Nanobody design against a Sinorhizobium terangae ABA sandwich domain

The target is a phage ABA sandwich domain-containing protein from Sinorhizobium terangae, and the sequence used may be just one domain of it. The site brings together helices, neighboring strands and connecting loops, with both nonpolar and charged side chains.

Target sequence: MSIDVLINELKGLKEGDRGVDRKIARQLGWKRHVENRGTNQNGQPIEKVKWIGAEDGKLPLFTDSLDAAFGLVRIVTGFRLGGVSWGNGEFRAVIGEGLYCTGATPAIALCIAAMTAKRGEDQDEE

Starting nanobody: EVQLVESGGGVVQPGGSLRLSCVASRITSKTWMMAWYRQTPGNQRDWLATIYYSGYAQYADSVKGRFTVSRDNAKNTVYLQMNSLRPEDTALYYCRDLNNDYWGQGTLVTVSS

Folding the sequences together gives this model.
Amino acid sequence: MSIDVLINELKGLKEGDRGVDRKIARQLGWKRHVENRGTNQNGQPIEKVKWIGAEDGKLPLFTDSLDAAFGLVRIVTGFRLGGVSWGNGEFRAVIGEGLYCTGATPAIALCIAAMTAKRGEDQDEE
Amino acid sequence: EVQLVESGGGVVQPGGSLRLSCVASRITSKTWMMAWYRQTPGNQRDWLATIYYSGYAQYADSVKGRFTVSRDNAKNTVYLQMNSLRPEDTALYYCRDLNNDYWGQGTLVTVSS
Repeated sequence: MSIDVLINELKGLKEGDRGVDRKIARQLGWKRHVENRGTNQNGQPIEKVKWIGAEDGKLPLFTDSLDAAFGLVRIVTGFRLGGVSWGNGEFRAVIGEGLYCTGATPAIALCIAAMTAKRGEDQDEE
Repeated sequence: EVQLVESGGGVVQPGGSLRLSCVASRITSKTWMMAWYRQTPGNQRDWLATIYYSGYAQYADSVKGRFTVSRDNAKNTVYLQMNSLRPEDTALYYCRDLNNDYWGQGTLVTVSS
């Protein structure tokens, strides 16, 4: 999935979304892996999802948690100068000298800003 | 295709330090996600650290506080600074381009008195 499609999807969100969180993780190069943890006493498989790339193997709540969204900014930009602000029912985020990004929540705005910054870095490789 | 070459391995006494380098060549894009692994005989390769193009880094618990990964993007080089080395750190150390799944040849680190 292209990063432009993800950014547009983020701009349309009204609240956090775990499907979008998975798409963000894939843009980071993380991979979803299912671990077989044996069987329970009923003979049923015990399976655990692990995200290869995530520090604890768990998919962060990027679009729902401000802490996770700041974590995303750290991963993508190394905490370049930036901010989040609000007014008139909108939340805005900026990283470096990039454009202000508007989202439905502070976490979503930060996710948009982080993915926009990553898109800029990817395009500069060409 | 990407080619990764590790260097800086050697013999060091317990408590000592070494700095490993991993140079990427023949790249056509940024090395977004790079990692260090190590391997002892008869075992699988163990993940040690990951570093993103931004400089953000993550570490395995076994090396937190002793190992530091860094990168110089202008030189396409990733470093592993290893401090307070212990005999159990003796291993073949590999760098890996996680985006393209390329491995280096490895550099040997021996910690012994």

Residues are numbered sequentially along each chain, without an antibody numbering scheme. Every structure and binding effect here is computed, not measured.

The nanobody initially rests CDR1 against the target's Leu28, Gly29, Lys118, Glu121 and Glu125, and CDR2 against the target's Trp30, Arg74, Ile75 and Thr77. Each step makes substitutions in the running best, at first this starting nanobody, and is compared with it.

Step 1. Serine 54 to valine changes a CDR2 residue that hydrogen-bonds to the backbone of target Ile75 and lies against target Thr77. Predicted affinity is far lower. The variant has no reliable placement on the target, perhaps because valine adds a branch and has no hydroxyl to offer that backbone.

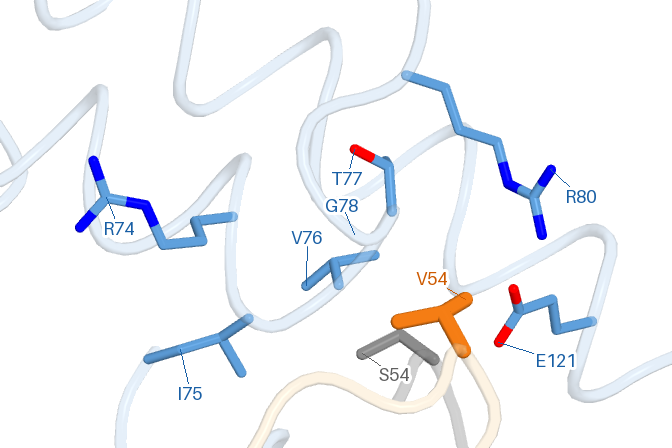
Serine 54 to valine near target Ile75 and Thr77, with the old side chain gray, the new one orange and target residues blue. Dashes in these pictures mark polar contacts in a single prediction; the text follows the consensus of the predictions, so the two can differ.

Step 2. Serine 54 to aspartate alters the same contact with target Ile75 and Thr77. This is predicted to be strongly deleterious, and no dependable complex emerges. Polarity alone seems insufficient: a carboxylate cannot donate a hydrogen bond as serine can, and it is costly to bury.

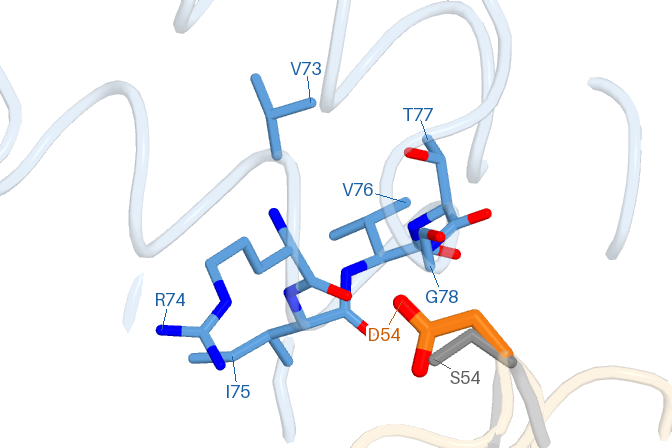
Serine 54 to aspartate, with the designs superposed, beside target residues Val73 to Gly78.

Step 3. Lysine 30 to glutamine, tyrosine 52 to histidine and serine 54 to valine come together. In CDR1, Lys30 makes a salt bridge to target Glu121, hydrogen-bonds to its backbone and touches target Glu125. In CDR2, Tyr52 hydrogen-bonds to target Trp30 and leans on target Ile75, whose backbone Ser54 engages. Computed binding goes down, and the binding mode is uncertain. Valine 54 is unfavorable by itself, so little can be said about the other substitutions.

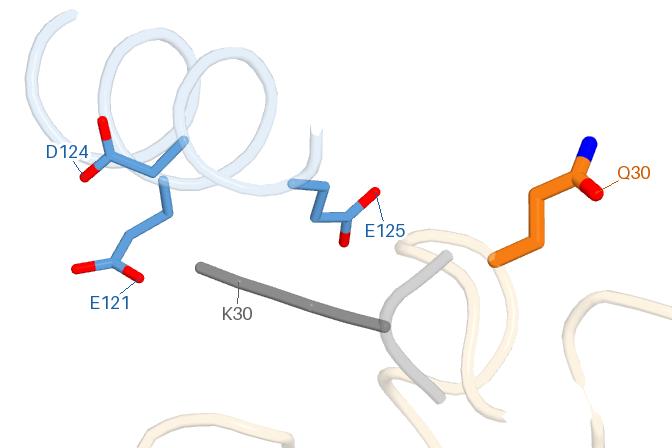
Lysine 30 to glutamine, with the designs superposed, near target Glu121, Asp124 and Glu125.

Step 4. Serine 29 to histidine changes a CDR1 residue with no lasting target contact. Alongside it, lysine 30 to asparagine and tyrosine 52 to leucine replace the partners of target Glu121 and Trp30. The combination is predicted to be roughly neutral and is not kept. The nanobody sits differently, with His29 hydrogen-bonding to target Glu125, Asn30 grazing target Glu121 and Leu52 meeting target Gly53. New contacts may offset those lost.

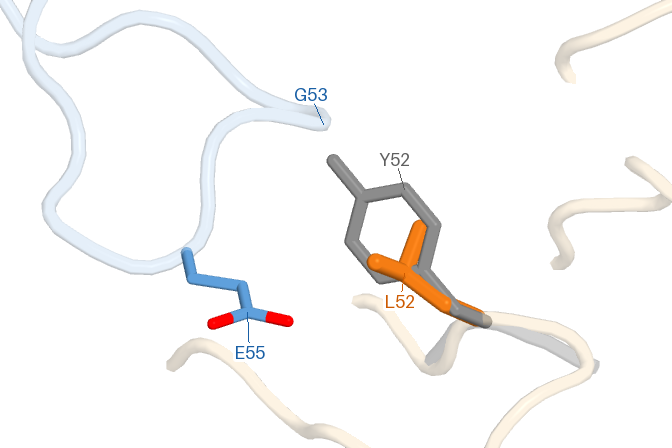
Tyrosine 52 to leucine, with the designs superposed, near target Gly53 and Glu55.

Step 5. Serine 29 to tyrosine, tyrosine 52 to phenylalanine and tyrosine 53 to histidine span CDR1 and CDR2. Ser29 has no regular partner, Tyr52 engages target Trp30 and Ile75, and Tyr53 only brushes target Glu121. The variant underperforms badly in silico and cannot be placed with confidence. Losing the Tyr52 hydroxyl might contribute, but the previous step tolerates that loss in another orientation, so the cause stays open.

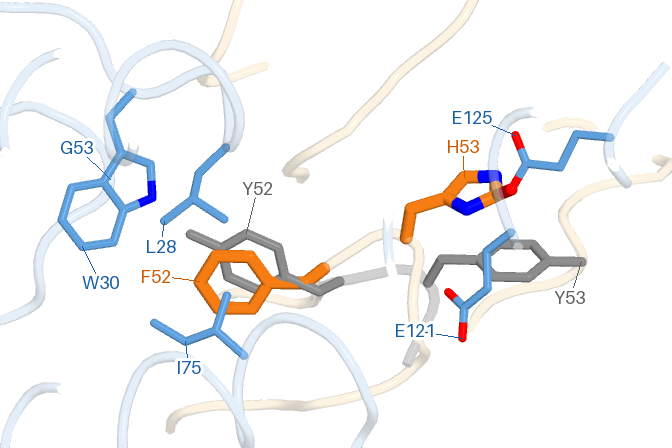
Tyrosine 52 to phenylalanine and tyrosine 53 to histidine, with target Trp30, Ile75 and Glu121.

Step 6. Methionine 33 to alanine shortens a CDR1 side chain resting on target Gly29. It is predicted to strengthen binding greatly, and the variant becomes the running best. Ala33 scarcely reaches target Leu28, but the nanobody shifts, bringing its framework Trp47 onto target Ile52 and Gly53. Its Trp32 also trades a hydrogen bond to the target's Leu28 backbone for one to target Glu121. The methionine probably obstructs this broader fit.

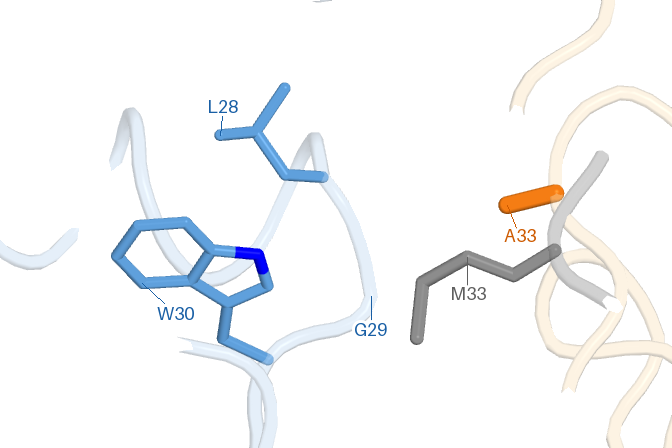
Methionine 33 to alanine beside target Leu28, Gly29 and Trp30.

Step 7. Threonine 31 to leucine, tyrosine 53 to lysine and leucine 98 to phenylalanine touch each CDR in turn. Thr31 has no consistent partner, Tyr53 grazes target Glu121, and Leu98 lies on target Gly29. Predicted affinity is higher, and all three are carried forward. Leu31 stays clear of the target, while Lys53 hydrogen-bonds to the target's Glu121 backbone and pairs with its Glu125. Phe98 spreads over target Gly29, Trp30 and Gly53. A cation suits the acidic helix and a flat ring suits exposed glycines, although Lys30 loses a salt bridge to target Asp124 and the contributions cannot be separated here.

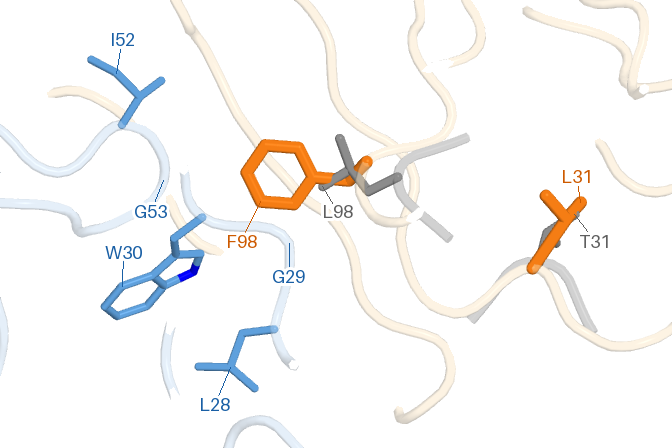
Leucine 98 to phenylalanine and threonine 31 to leucine, with target Gly29, Trp30 and Gly53.

Step 8. Tryptophan 32 to glutamine replaces a CDR1 ring lying against target Leu28, Ile75, Val76 and Lys118. With it come serine 54 to threonine, by target Ile75 and Thr77, and tyrosine 56 to serine, a CDR2 position against target Arg74 and Ile75. The set is predicted to weaken binding. Gln32 merely skims target Glu125, Thr54 keeps the Ile75 hydrogen bond, and Ser56 gains one to the target's Arg74 backbone. Lost aromatic packing is a plausible cost, though the threonine may share the blame.

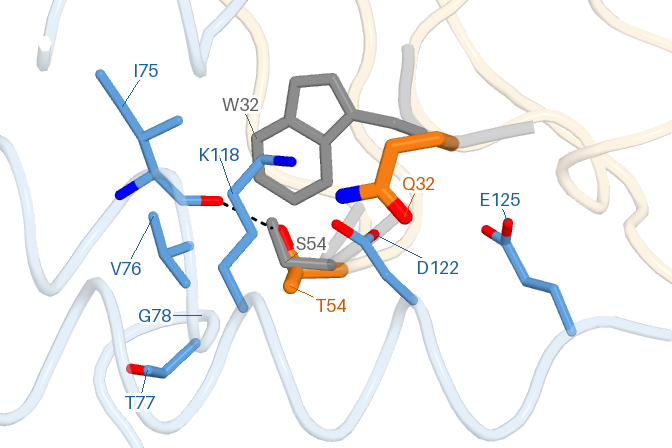
Serine 54 to threonine and tryptophan 32 to glutamine, with target Ile75, Thr77, Lys118 and Glu125.

Step 9. Serine 54 to glycine and tyrosine 56 to lysine alter the contacts along target Arg74, Ile75 and Thr77, while phenylalanine 98 to tyrosine changes the ring over target Gly29, Trp30 and Gly53. Computed binding goes down sharply, with no trustworthy model of the complex. The missing serine hydroxyl, a lysine near target Arg74 or the added tyrosine hydroxyl could each be responsible.

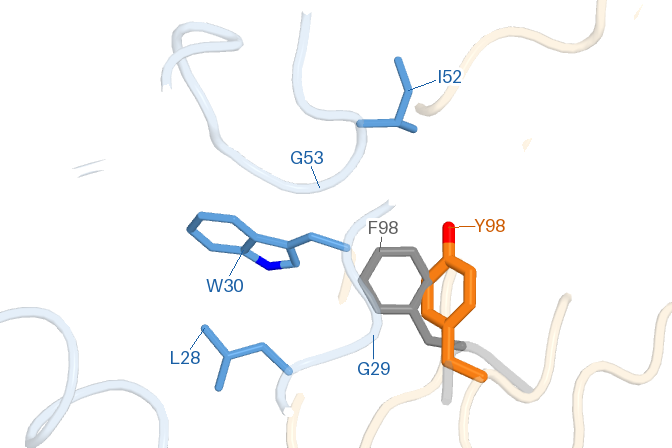
Phenylalanine 98 to tyrosine, with the designs superposed, near target Gly29, Trp30 and Gly53.

Step 10. Lysine 30 to arginine changes a residue that by now only brushes target Asp122. Predicted affinity is about the same, and lysine stays. Arg30 forms a salt bridge with target Glu125, but such a pair, if exposed to water, may add little.

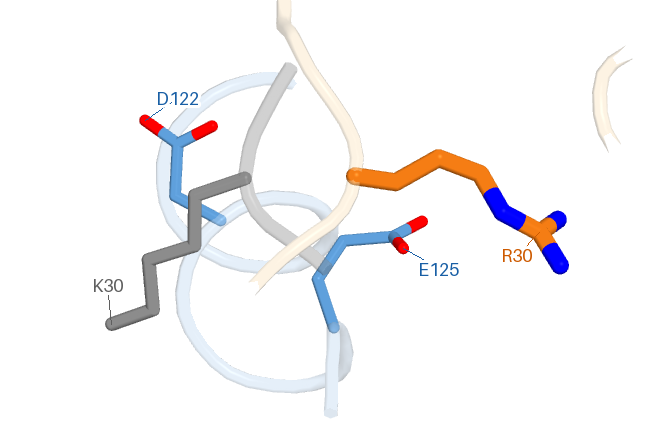
Lysine 30 to arginine near target Asp122 and Glu125.

Step 11. Tyrosine 52 to glutamate, lysine 53 to arginine and tyrosine 59 to methionine all fall in CDR2. Tyr52 contacts target Trp30 and Ile75, Lys53 contacts target Glu121 and Glu125, and the Tyr59 backbone hydrogen-bonds to target Glu55. Together they are predicted to be highly deleterious. The nanobody shifts, Glu52 pairs with target Arg80, Arg53 pairs with target Glu121, and Met59 disengages. The new salt bridges apparently fail to compensate for lost packing, which includes the nanobody's Trp32 against target Val76 and Trp47 against target Gly53.

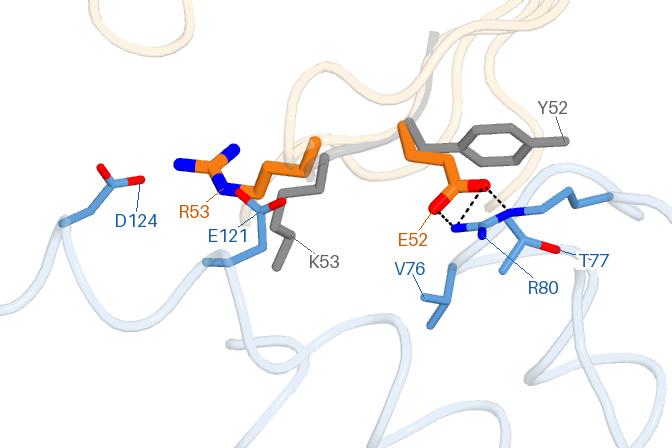
Tyrosine 52 to glutamate and lysine 53 to arginine, with the designs superposed, near target Thr77, Arg80 and Glu121.

Step 12. Tyrosine 59 to arginine changes the residue whose backbone bonds to target Glu55. Computed binding hardly moves, so tyrosine is retained. Arg59 makes the same main-chain hydrogen bond, which probably explains the tolerance.

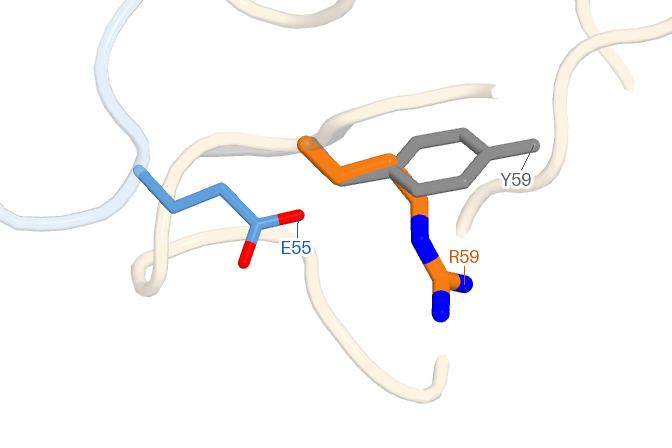
Tyrosine 59 to arginine beside target Glu55.

Step 13. Asparagine 99 to valine replaces a CDR3 residue in glancing contact with target Arg26 through Gly29 and Lys118. The variant outperforms the running best in silico and takes its place. Val99 itself makes only light contact, but neighboring Phe98 now touches target Lys31 and hydrogen-bonds to it through its own backbone. The nanobody's Trp32 switches its hydrogen bond from target Leu28 to Glu121. Although some packing elsewhere is lost, valine may help indirectly by settling CDR3.

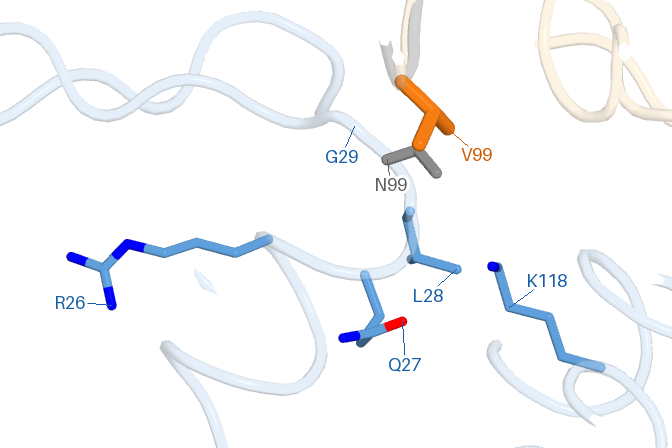
Asparagine 99 to valine near target Gln27, Leu28 and Gly29.

Step 14. Phenylalanine 98 to threonine replaces the ring covering target Gly29, Trp30, Lys31 and Gly53. Predicted affinity is lower. Thr98 reaches only Gly29, and both the backbone hydrogen bond to target Lys31 and that lysine's salt bridge with the nanobody's Asp101 disappear. The ring seems to supply packing and to hold CDR3 in place.

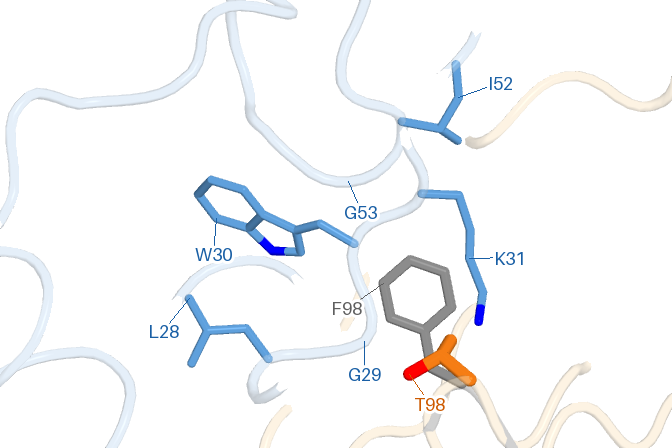
Phenylalanine 98 to threonine with target Gly29, Trp30, Lys31 and Gly53.

Step 15. Leucine 31 to phenylalanine enlarges a CDR1 side chain with no persistent target contact. The substitution is predicted to be neutral and is set aside. Phe31 finds no partner either, which fits a position outside the interface.

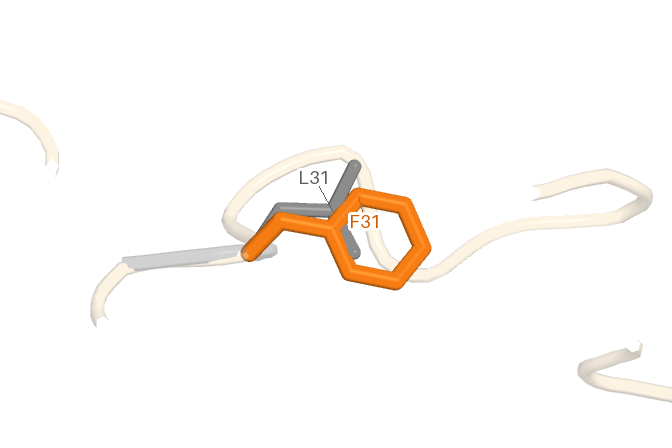
Leucine 31 to phenylalanine, with no target residue near enough to draw.

Step 16. Glutamine 58 to arginine changes a CDR2 residue lying against target Glu55 and Ile75. It is predicted to weaken binding. Arg58 gains a salt bridge to Glu55 but leaves Ile75, suggesting that the packing is worth more here than the charge pair.

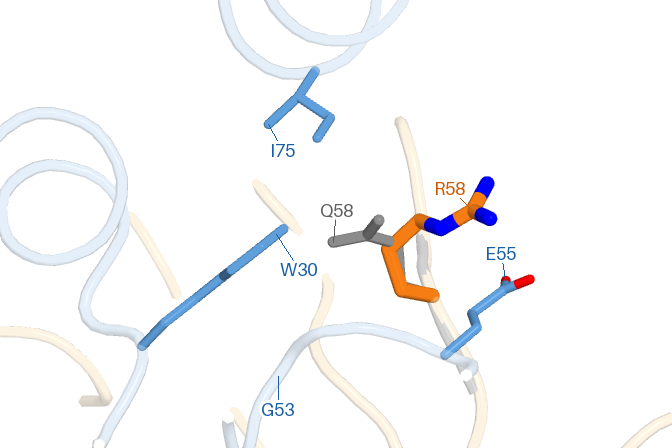
Glutamine 58 to arginine near target Glu55 and Ile75.

Step 17. Tryptophan 32 to glutamate replaces the ring that sits against target Leu28, Val76 and Lys118 and hydrogen-bonds to target Glu121. Computed binding goes down steeply. Glu32 pairs with Lys118 but lies close to the like charge of target Asp122 and gives up the nonpolar contacts. Both effects probably count against it.

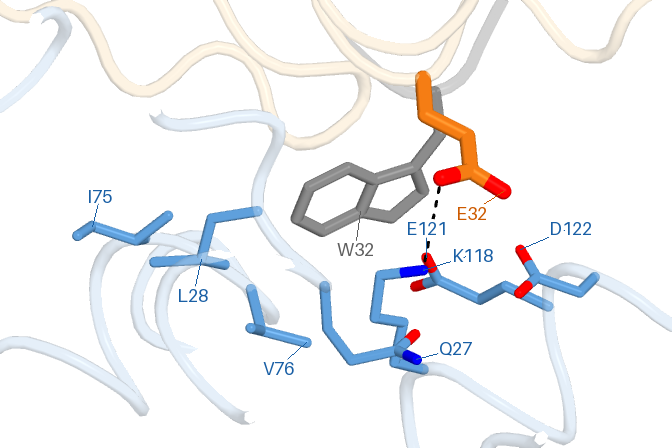
Tryptophan 32 to glutamate among target Leu28, Val76, Lys118, Glu121 and Asp122.

Step 18. Serine 54 to threonine, now on its own, adds a methyl group at the contact with target Ile75 and Thr77. The variant underperforms in silico. Thr54 keeps the hydrogen bond and also touches target Gly78, yet the nanobody's Trp32 loses its bond to target Glu121 and its Gln58 leaves target Ile75. The extra branch may nudge the interface out of place.

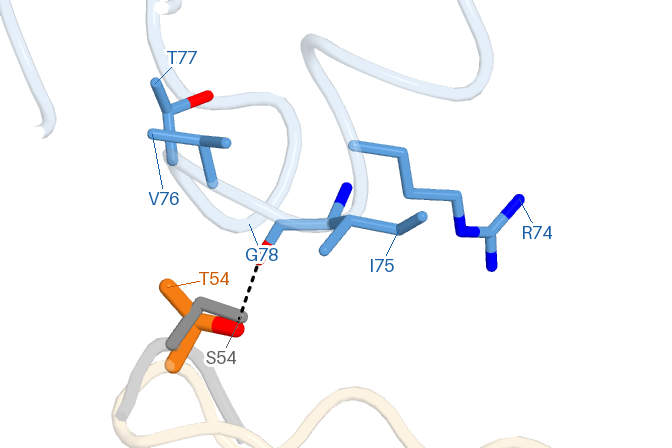
Serine 54 to threonine beside target Ile75, Thr77 and Gly78.

Step 19. Tyrosine 56 to phenylalanine removes the hydroxyl from the ring against target Arg74 and Ile75. Predicted affinity is essentially unchanged, and tyrosine remains. Phe56 keeps both contacts, so the ring appears to do the work, although the nanobody's Lys53 loses its salt bridge to target Glu125.

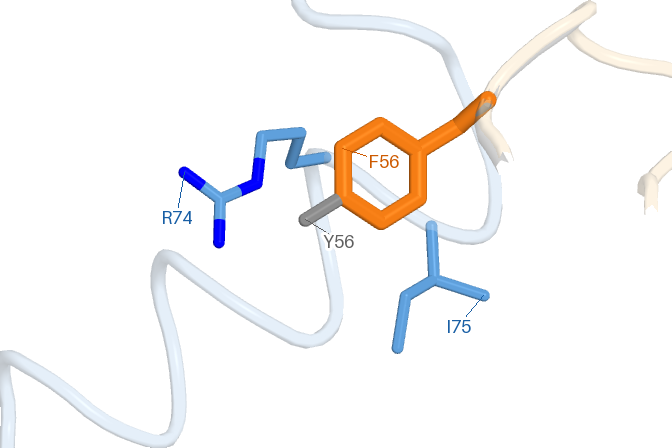
Tyrosine 56 to phenylalanine beside target Arg74 and Ile75.

The best design overall comes from step 13. It carries threonine 31 to leucine, methionine 33 to alanine, tyrosine 53 to lysine, leucine 98 to phenylalanine and asparagine 99 to valine. Its interface is modelled with confidence, and its predicted affinity is far higher than that of the starting nanobody.

Final nanobody: EVQLVESGGGVVQPGGSLRLSCVASRITSKLWAMAWYRQTPGNQRDWLATIYKSGYAQYADSVKGRFTVSRDNAKNTVYLQMNSLRPEDTALYYCRDFVNDYWGQGTLVTVSS

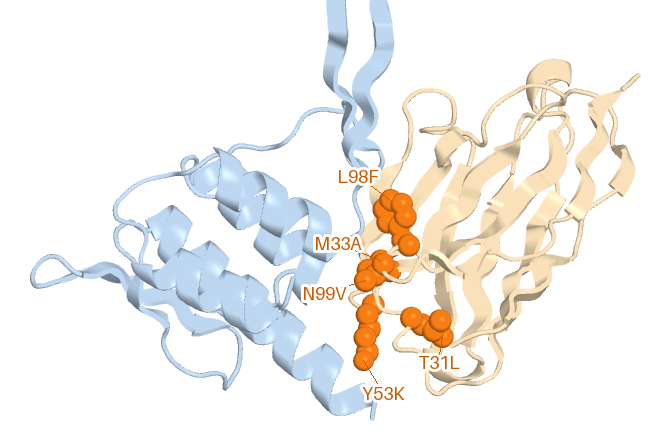
The final complex, with the target pale blue, the nanobody pale orange and side chains that differ from the start as orange spheres.

For this target, the predictions favor close-fitting aromatic rings. The nanobody's Trp32 covers target Leu28, Val76 and Lys118, and its Phe98 covers target Gly29, Trp30, Lys31 and Gly53. Either tyrosine or phenylalanine serves at nanobody position 56, against target Arg74 and Ile75. Tyr52 links target Trp30 and Ile75 in this binding mode, though it is never varied alone.

The predictions also favor a small residue at nanobody position 33, which appears to let framework Trp47 reach the target, and valine over asparagine at 99. Position 54 calls for a small, unbranched hydrogen-bond donor, with serine preferred to everything tried, and glutamine suits 58 better than arginine. Lys53 complements the target's acidic helix, although its own contribution is not isolated. Nanobody positions 30, 31 and 59 tolerate the single substitutions tested.

The changes to avoid, by these predictions, are bulk at nanobody position 33, branching or negative charge at 54, small or polar replacements for the rings at 32 and 98, and salt bridges gained at the expense of packing.